# A nanobody against the helical face of a DUF4279 protein

A leucine stood at the centre of the site, on a helix of a DUF4279 domain-containing protein from Spirosoma. Hydrophobic side chains from the starting nanobody's CDR1 and CDR3 loops gathered around it, while CDR2 reached its backbone. Every structure and every effect on binding described here was predicted by computation rather than measured.

Target sequence: MFTTWRLTQESPRLDRLATDYKSMSQTSIRVYLSVFGDCFDLTALTTLVGVTPTETGIKGQPIADRRTTYKETYWDLSIGPTESLDLAEVYEALLNKLNGSEEAICQFMSANHLSAKFNIVIYIVNGRTPGIYFNRAFLNSVEMLQAEVDIDTYVT

Starting nanobody: QVQLVESGGGLVQAGGSLRLSCVVSGSISKNNVTGWYRQAPGKQRELVAAIHNDGNKRYVDSVKGRFTISKDNAKKTVYLQMNSLKPEDTADYFCNLLNIGAGATDVWGQGTQVTVSS

The two are predicted to dock like this:
């Protein structure tokens, strides 16, 4: 425990995931798009997408109740956690919020040297596991944003 | 250089209407987005609505069905028609313009105050 504590740095995203895990009574899915990098105008991206982000952070600013700072500037748009065994239901809701803004986001990302990642978080309860399936609409958004896909599972 | 001037704010009874205007001066890229934001006392500035240069419009849930964003390209003006106003709509309203693909800086107006009395 002591060695693990020294090598592990907590982040606001990891703390949120741990809190969600404790509250889950059925298998649930969260999907979020993260746009991130060193420095960019978070308000400009918000205006561009036309949606208020779920969470943001500014690199170098103090994290509340911590002795550390944000390690990157990020803009996150999240759906869930939603009780579901249907992954597509959740990421399609995220795509609907983006409402076809992927090309404009990509132009903004190129101009600001940013990266994008789709994060899928699955809270598995009582062995009830969703299928992992990516439809063409999701894959097109991944390609347009030049994004990576990250899948994290938490099993009870 | 781009400048934005808001107008049309004022005092109105709950259930009333106002139309805000944002006049854009200076050189604007063809690929742009204009947004309306608001800030109530002691609160963070929040998005209300946005309109892309292609006419695509976005609204936050709290104003859908009550507010309409529009633009007149000939007058270089973006409007926010606010109907069925509620006391919680009381705020300073700010216009914001972003040139997509340019380096990161958006432009803000000075704001116009909207007060909705009950």
């Amino acid at each position: 425990m002591f060695t693990t504590w020294r090598l592990t740095q907590e982040s606001p995203r990891l703390d949120r995931l741990a809190t969600d895990y404790k509250s889950m009574s059925q298998t649930s899915i969260r999907v979020y798009l993260s746009v991130f990098g060193d420095c960019f105008d978070l308000t400009a991206l918000t205006t561009l997408v036309g949606v208020t982000p779920t969470e943001t952070g500014i690199k170098g600013q103090p994290i509340a109740d911590r002795r550390t700072t944000y390690k990157e500037t990020y803009w996150d748009l999240s759906i869930g956690p939603t009780e579901s065994l249907d992954l597509a239901e959740v990421y399609e809701a995220l795509l609907n919020k983006l409402n076809g803004s992927e090309e404009a986001i990509c132009q903004f990302m190129s101009a600001n040297h940013l990266s994008a990642k789709f994060n899928i978080v699955i809270y598995i309860v009582n062995g009830r596991t969703p299928g992992i399936y990516f439809n063409r609409a999701f894959l097109n958004s991944v390609e347009m944003l030049q994004a990576e896909v990250d899948i994290d599972t938490y099993v009870t | 250089q781009v400048q934005l001037v808001e107008s049309g704010g004022g005092l109105v009874q709950a259930g009333g209407s106002l139309r805000l205007s944002c006049v854009v001066s200076g050189s604007i890229s063809k690929n742009n987005v204009t947004g309306w934001y608001r800030q109530a006392p002691g609160k963070q500035r929040e998005l209300v609505a946005a309109i892309h240069n292609d006419g695509n419009k976005r609204y936050v849930d709290s104003v859908k069905g009550r507010f309409t964003i529009s633009k007149d390209n000939a007058k270089k003006t973006v409007y926010l028609q606010m109907n069925s106003l509620k006391p919680e709509d009381t705020a300073d309203y700010f216009c914001n313009l972003l040139n997509i693909g340019a380096g990161a800086t958006d432009v803000w107006g000075q704001g116009t105050q909207v007060t909705v009395s009950s």

Residues are numbered sequentially along each chain, not by an antibody scheme. Swaps were all in the nanobody, and each variant was built on and compared with the baseline, the best design up to that point.

## The helical face around target Leu48

Gly101Ile, in CDR3, was predicted to boost binding. Isoleucine only grazed target Ala111, as glycine had, while nanobody Val33 lost touch with target Leu48 and nanobody Asp106 with target Ala44. These contacts did not explain the gain. The variant became the baseline.

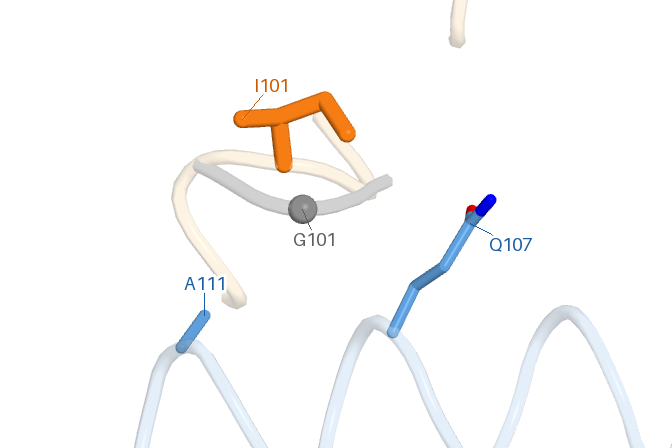
Gly101Ile near target Gln107 and Ala111, with the old side chain in gray, the new one in orange and target residues in blue. Throughout, dashed lines are the polar contacts of just the one model drawn; the description keeps to bonds found in a majority of the models.

Gly35Glu in CDR1 with Leu98Gly in CDR3 was strongly disfavored by the calculation. Gly35 had lain just within reach of target Thr47, and the nanobody's Leu98 had covered target Ala44 and Leu48. The variant could not be placed reliably. Burying a charge or leaving a hydrophobic cavity could each have been responsible.

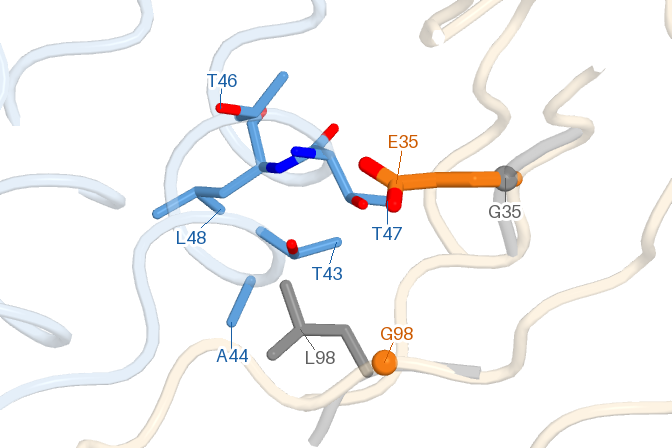
Gly35Glu and Leu98Gly, laid onto the baseline pose, beside target Thr43, Ala44, Thr47 and Leu48.

Leu98Phe alone was expected to give a much weaker binder. The ring kept leucine's partners, target Ala44 and Leu48, and added Thr47 and Phe108. Touching more of the target was evidently not enough, perhaps because this space suited leucine's size and shape.

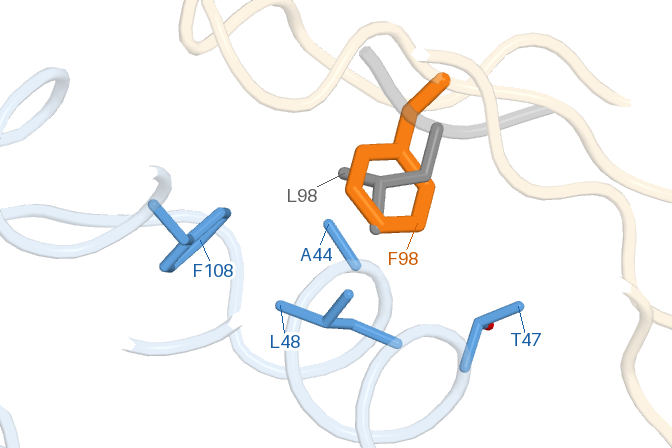
Leu98Phe among target Ala44, Thr47, Leu48 and Phe108, with the baseline laid onto the new pose.

With Ala50Asn in CDR2, the nanobody was predicted to bind far worse. Alanine had brushed target Thr47, and with asparagine no dependable binding arrangement emerged. There may have been too little room for a larger, polar group.

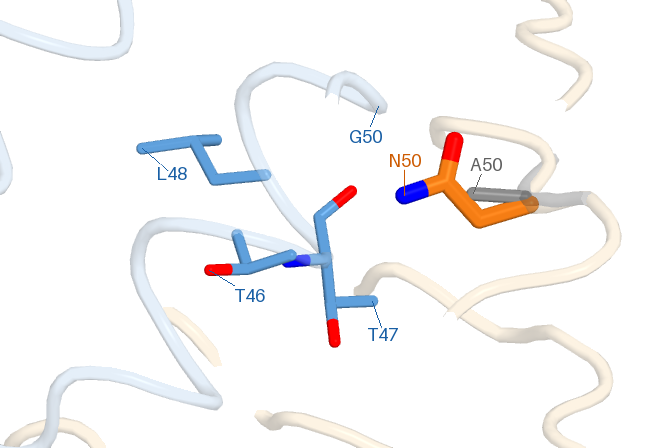
Ala50Asn, laid onto the baseline pose, near target Thr46, Thr47, Leu48 and Gly50.

The CDR3 pair Asn96Phe and Leu98His was predicted to diminish binding. Phe96 lay against target Thr43, Ala44 and Thr47 but could not make asparagine's hydrogen bond to Thr47. His98 kept target Ala44 and exchanged Leu48 for Asp41. Nanobody Ile100 gained target Phe108, while framework Tyr37 and Leu47 lost their holds on target Thr43 and Thr46, respectively. The bulkier pair may have unseated the framework from the helix.

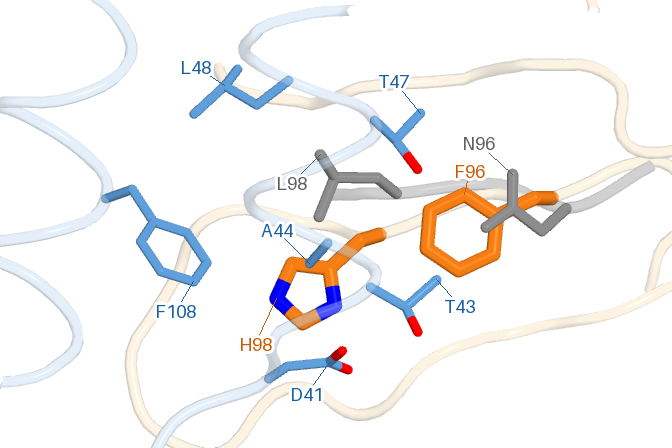
Asn96Phe and Leu98His beside target Asp41, Thr43, Ala44, Thr47, Leu48 and Phe108.

## The flanks of the helix

Val33Ile in CDR1 with Tyr59Arg in CDR2 was expected to make a far weaker binder. Val33 had rested on target Thr47, and Tyr59 had skimmed target Gly50. The variant's position on the target was uncertain, so extra bulk at one site could not be distinguished from new charge at the other.

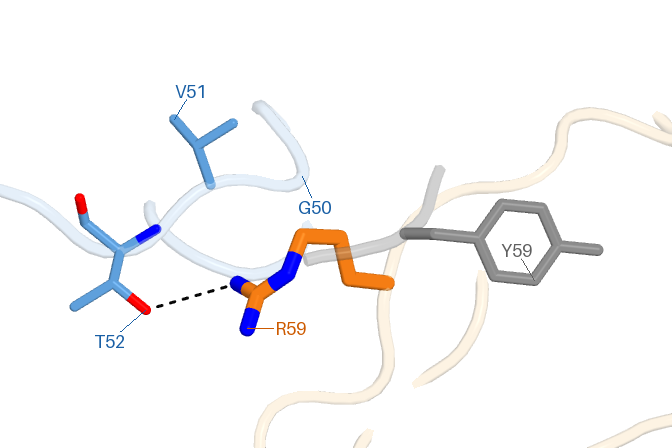
Tyr59Arg near target Gly50, Val51 and Thr52.

The calculation heavily disfavored Ala102Pro. This CDR3 alanine had made only glancing contact with target Ala111, yet the proline variant found no convincing placement. Proline restricts the backbone and removes its amide hydrogen, so it may have distorted the loop.

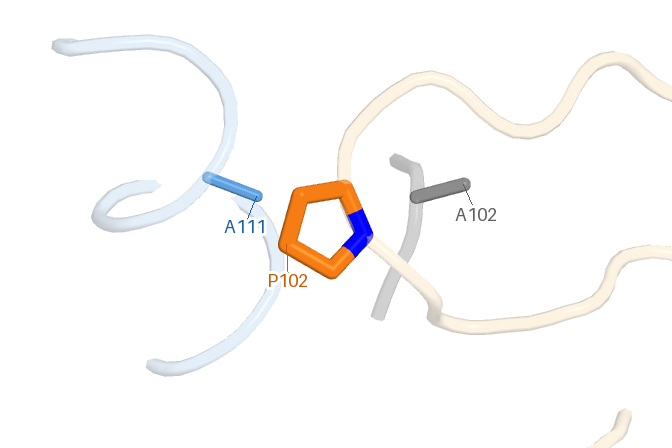
Ala102Pro near target Ala111.

Ile100Trp, also in CDR3, was predicted to diminish binding sharply. Tryptophan met the same target residues as isoleucine, Leu48 and Gln107. The contacts offered no explanation, although so large a ring may have fitted awkwardly.

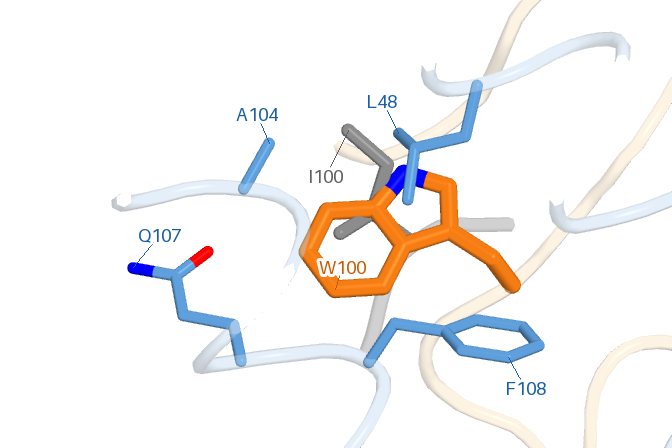
Ile100Trp beside target Leu48, Ala104, Gln107 and Phe108.

Arg58Pro in CDR2 with Asn96Ser in CDR3 was likewise predicted to bind much worse. Arg58 had hydrogen-bonded to the backbone of target Val49 and Asn99 and leaned on Gly50 and Asn99, while Asn96 had bonded to target Thr47. No trustworthy complex was obtained. Proline cannot donate hydrogen bonds and serine has a shorter reach, so either swap may have removed an anchor.

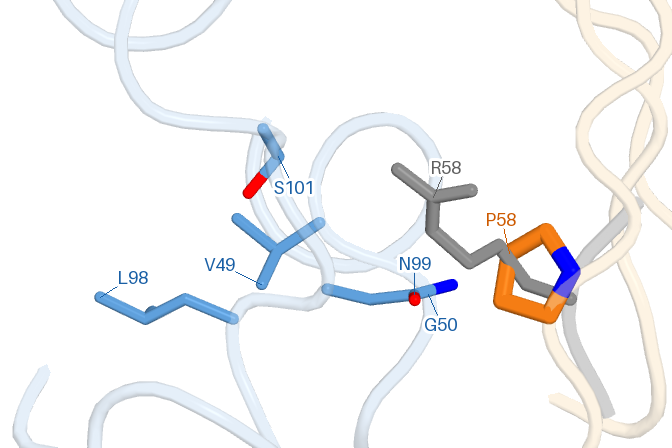
Arg58Pro beside target Val49, Gly50, Leu98, Asn99 and Ser101.

## The Asn99 loop and Phe108 patch of the target

His52Arg with Arg58Asn, both in CDR2, was favored by the calculation. His52 had touched target Leu48 and bonded to its backbone. Arg52 lay along target Leu48 and Ser101 and took over Arg58's hydrogen bonds to the backbone of Val49 and Asn99. Asn58 stayed against target Gly50, and nanobody Val33 regained target Leu48. Arginine suits exposed backbone carbonyls and may have approached them better from position 52. Both swaps entered the baseline.

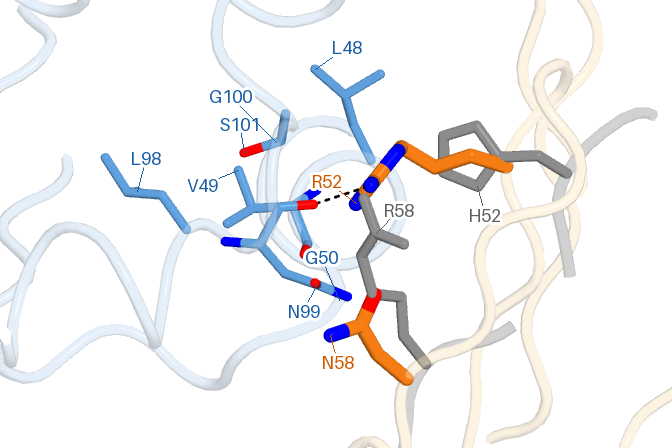
His52Arg and Arg58Asn beside target Leu48, Val49, Gly50, Asn99 and Ser101.

Adding Asn56Arg in CDR2 and Ala104Phe in CDR3 was expected to yield a stronger binder. Asn56 had scarcely reached target Asn99, whereas arginine lay against it and bonded to its backbone. The nanobody's Ala104 had lacked a steady partner, but phenylalanine settled among target Leu48, Gln107, Phe108 and Ala111, as nanobody Ile100 let go of Leu48 and Gln107. The new hydrogen bond, the ring on a largely hydrophobic patch, or both could have supplied the gain. The pair was carried forward.

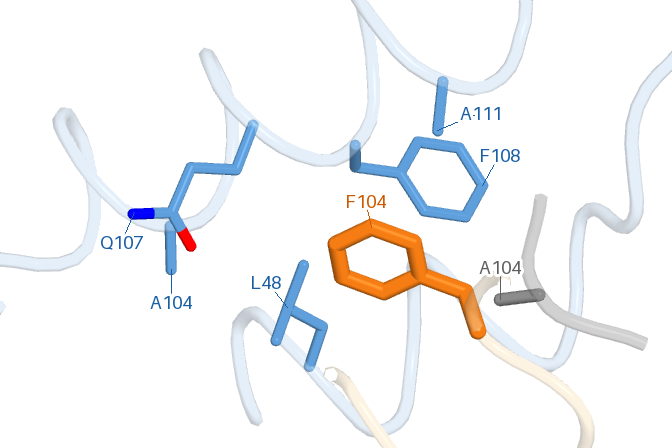
Ala104Phe among target Leu48, Ala104, Gln107, Phe108 and Ala111.

## The acidic edge at target Asp41

Val33Thr in CDR1 with Asp106Ser in CDR3 left predicted binding about the same. Asp106 had sat near the like charge of target Asp41, whereas serine hydrogen-bonded to it and touched Ala44. Nanobody Lys57 also gained a backbone bond to target Asn99. However, Thr33 kept only target Thr47, nanobody Arg52 and Phe104 also lost target Leu48, and framework Tyr37 left target Thr43. Gains and losses may have cancelled, and the baseline stayed.

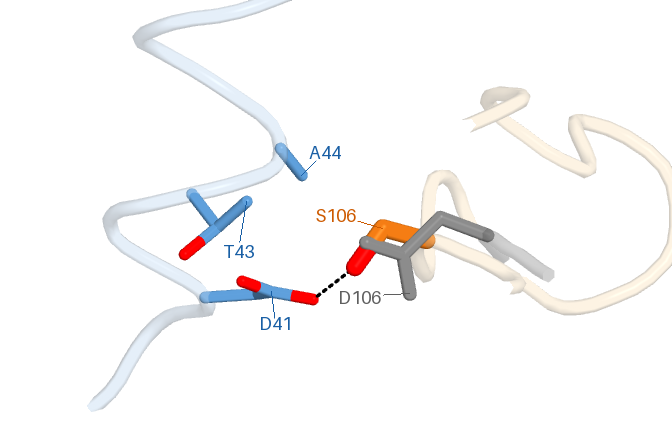
Asp106Ser beside target Asp41, Thr43 and Ala44.

Lys57Thr in CDR2 with Asp106Ser was neither favored nor disfavored by the calculation. Thr57 made a backbone hydrogen bond to target Asn99, which lysine had only brushed, but here Ser106 hardly met target Asp41. Nanobody Arg52 lost its contact with target Leu48 and its bond to Val49, and Tyr37 again left target Thr43. Removing the like charge brought no net benefit in either pairing, and neither was kept.

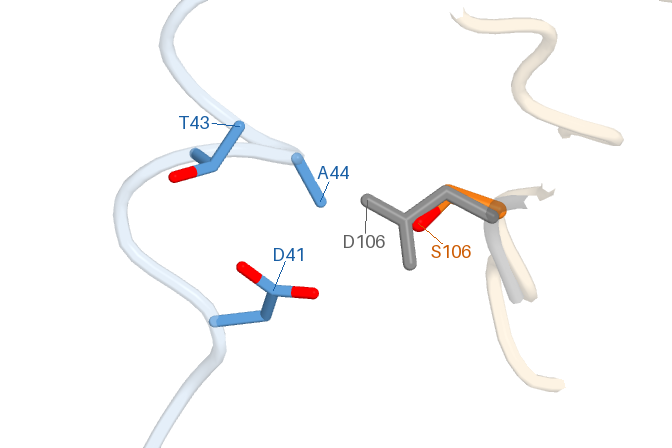
Asp106Ser, from the variant with Lys57Thr, near target Asp41, Thr43 and Ala44.

## The CDR1 and CDR2 loops

Asn32Tyr, in CDR1, was predicted to bind about as well as the baseline. Neither side chain engaged the target steadily, which probably explained the indifference. Nanobody Tyr37 gained a bond to the backbone of target Thr43, and Arg52 lost target Leu48. The swap was not retained.

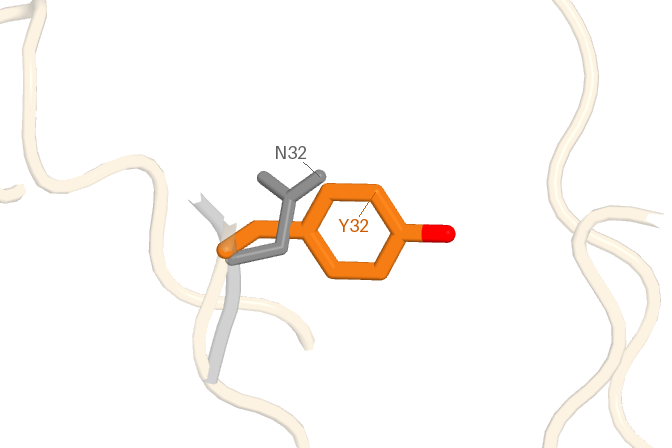
Asn32Tyr, with no target residue close enough to be drawn.

Lys30Ser in CDR1 with Asp54Asn in CDR2 was expected to produce a weaker binder. Neither position held the target before or after. Nanobody Lys57 gained a backbone bond to target Asn99 and Arg52 slipped off target Leu48, but both shifts had also occurred without a penalty, so the contacts left the decline unexplained.

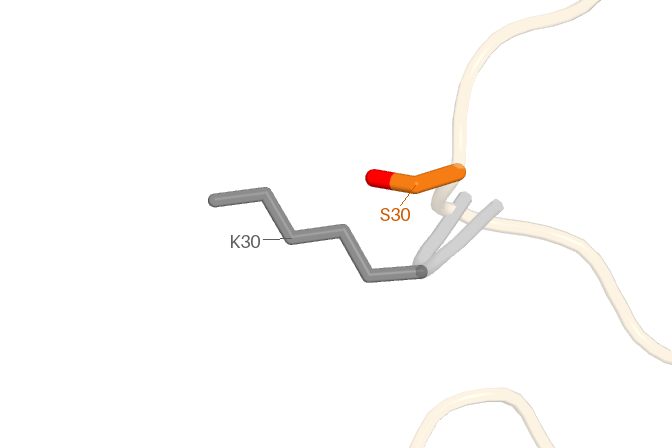
Lys30Ser, with no target residue close enough to be drawn.

Arg52His, restoring the original CDR2 residue, was predicted to diminish binding. Histidine only grazed target Leu48 and Ala104, giving up arginine's contact with Ser101 and its bonds to the backbone of Val49 and Asn99. Nanobody Asn58 also lost a hydrogen bond to target Asn99, although Lys57 gained one and Ile100 returned to target Leu48. This single swap showed that the calculation favored Arg52 in this setting, probably for its reach.

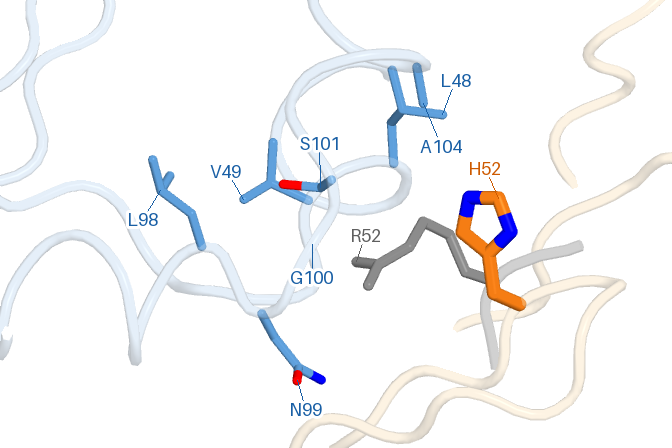
Arg52His beside target Leu48, Val49, Asn99, Ser101 and Ala104.

## The whole interface

The best design carried His52Arg, Asn56Arg, Arg58Asn, Gly101Ile and Ala104Phe. It was predicted to bind far better than the starting nanobody, with a confidently modelled interface.

Final nanobody: QVQLVESGGGLVQAGGSLRLSCVVSGSISKNNVTGWYRQAPGKQRELVAAIRNDGRKNYVDSVKGRFTISKDNAKKTVYLQMNSLKPEDTADYFCNLLNIIAGFTDVWGQGTQVTVSS

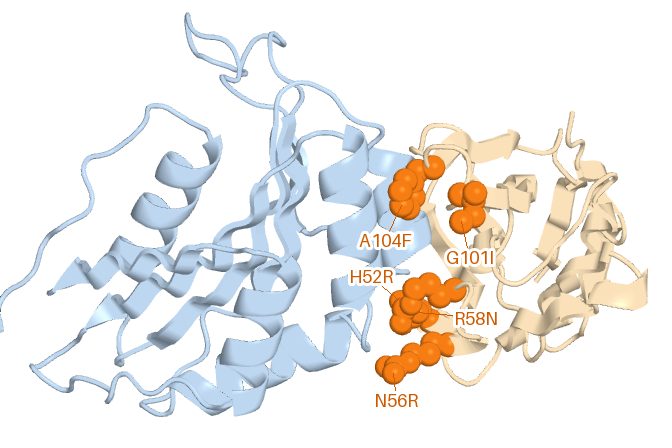
The final complex, with the target in pale blue, the nanobody in pale orange and side chains that differ from the start as orange spheres.

The predictions favored a close hydrophobic fit around target Leu48, supplied by nanobody Val33, Leu98 and Phe104, whose ring extended to target Phe108. Nanobody Tyr37 and Asn96 provided hydrogen bonds to target Thr47, with framework Leu47 and Trp108 lying against the same helix. The target's backbone at Val49 and Asn99 suited long hydrogen-bond donors, namely nanobody Arg52 and Arg56, with Asn58 alongside. Of these arginines, only Arg52 was tested alone. Nanobody Ile101 was also favored, for unclear reasons.

The calculations argued against large rings at nanobody positions 98 and 100, asparagine at 50 and proline at 102. Variants that replaced Asn96 or put a charge at 35 were also disfavored, though each carried another swap. Relieving the like charge near target Asp41 offered no predicted advantage in the pairings tried.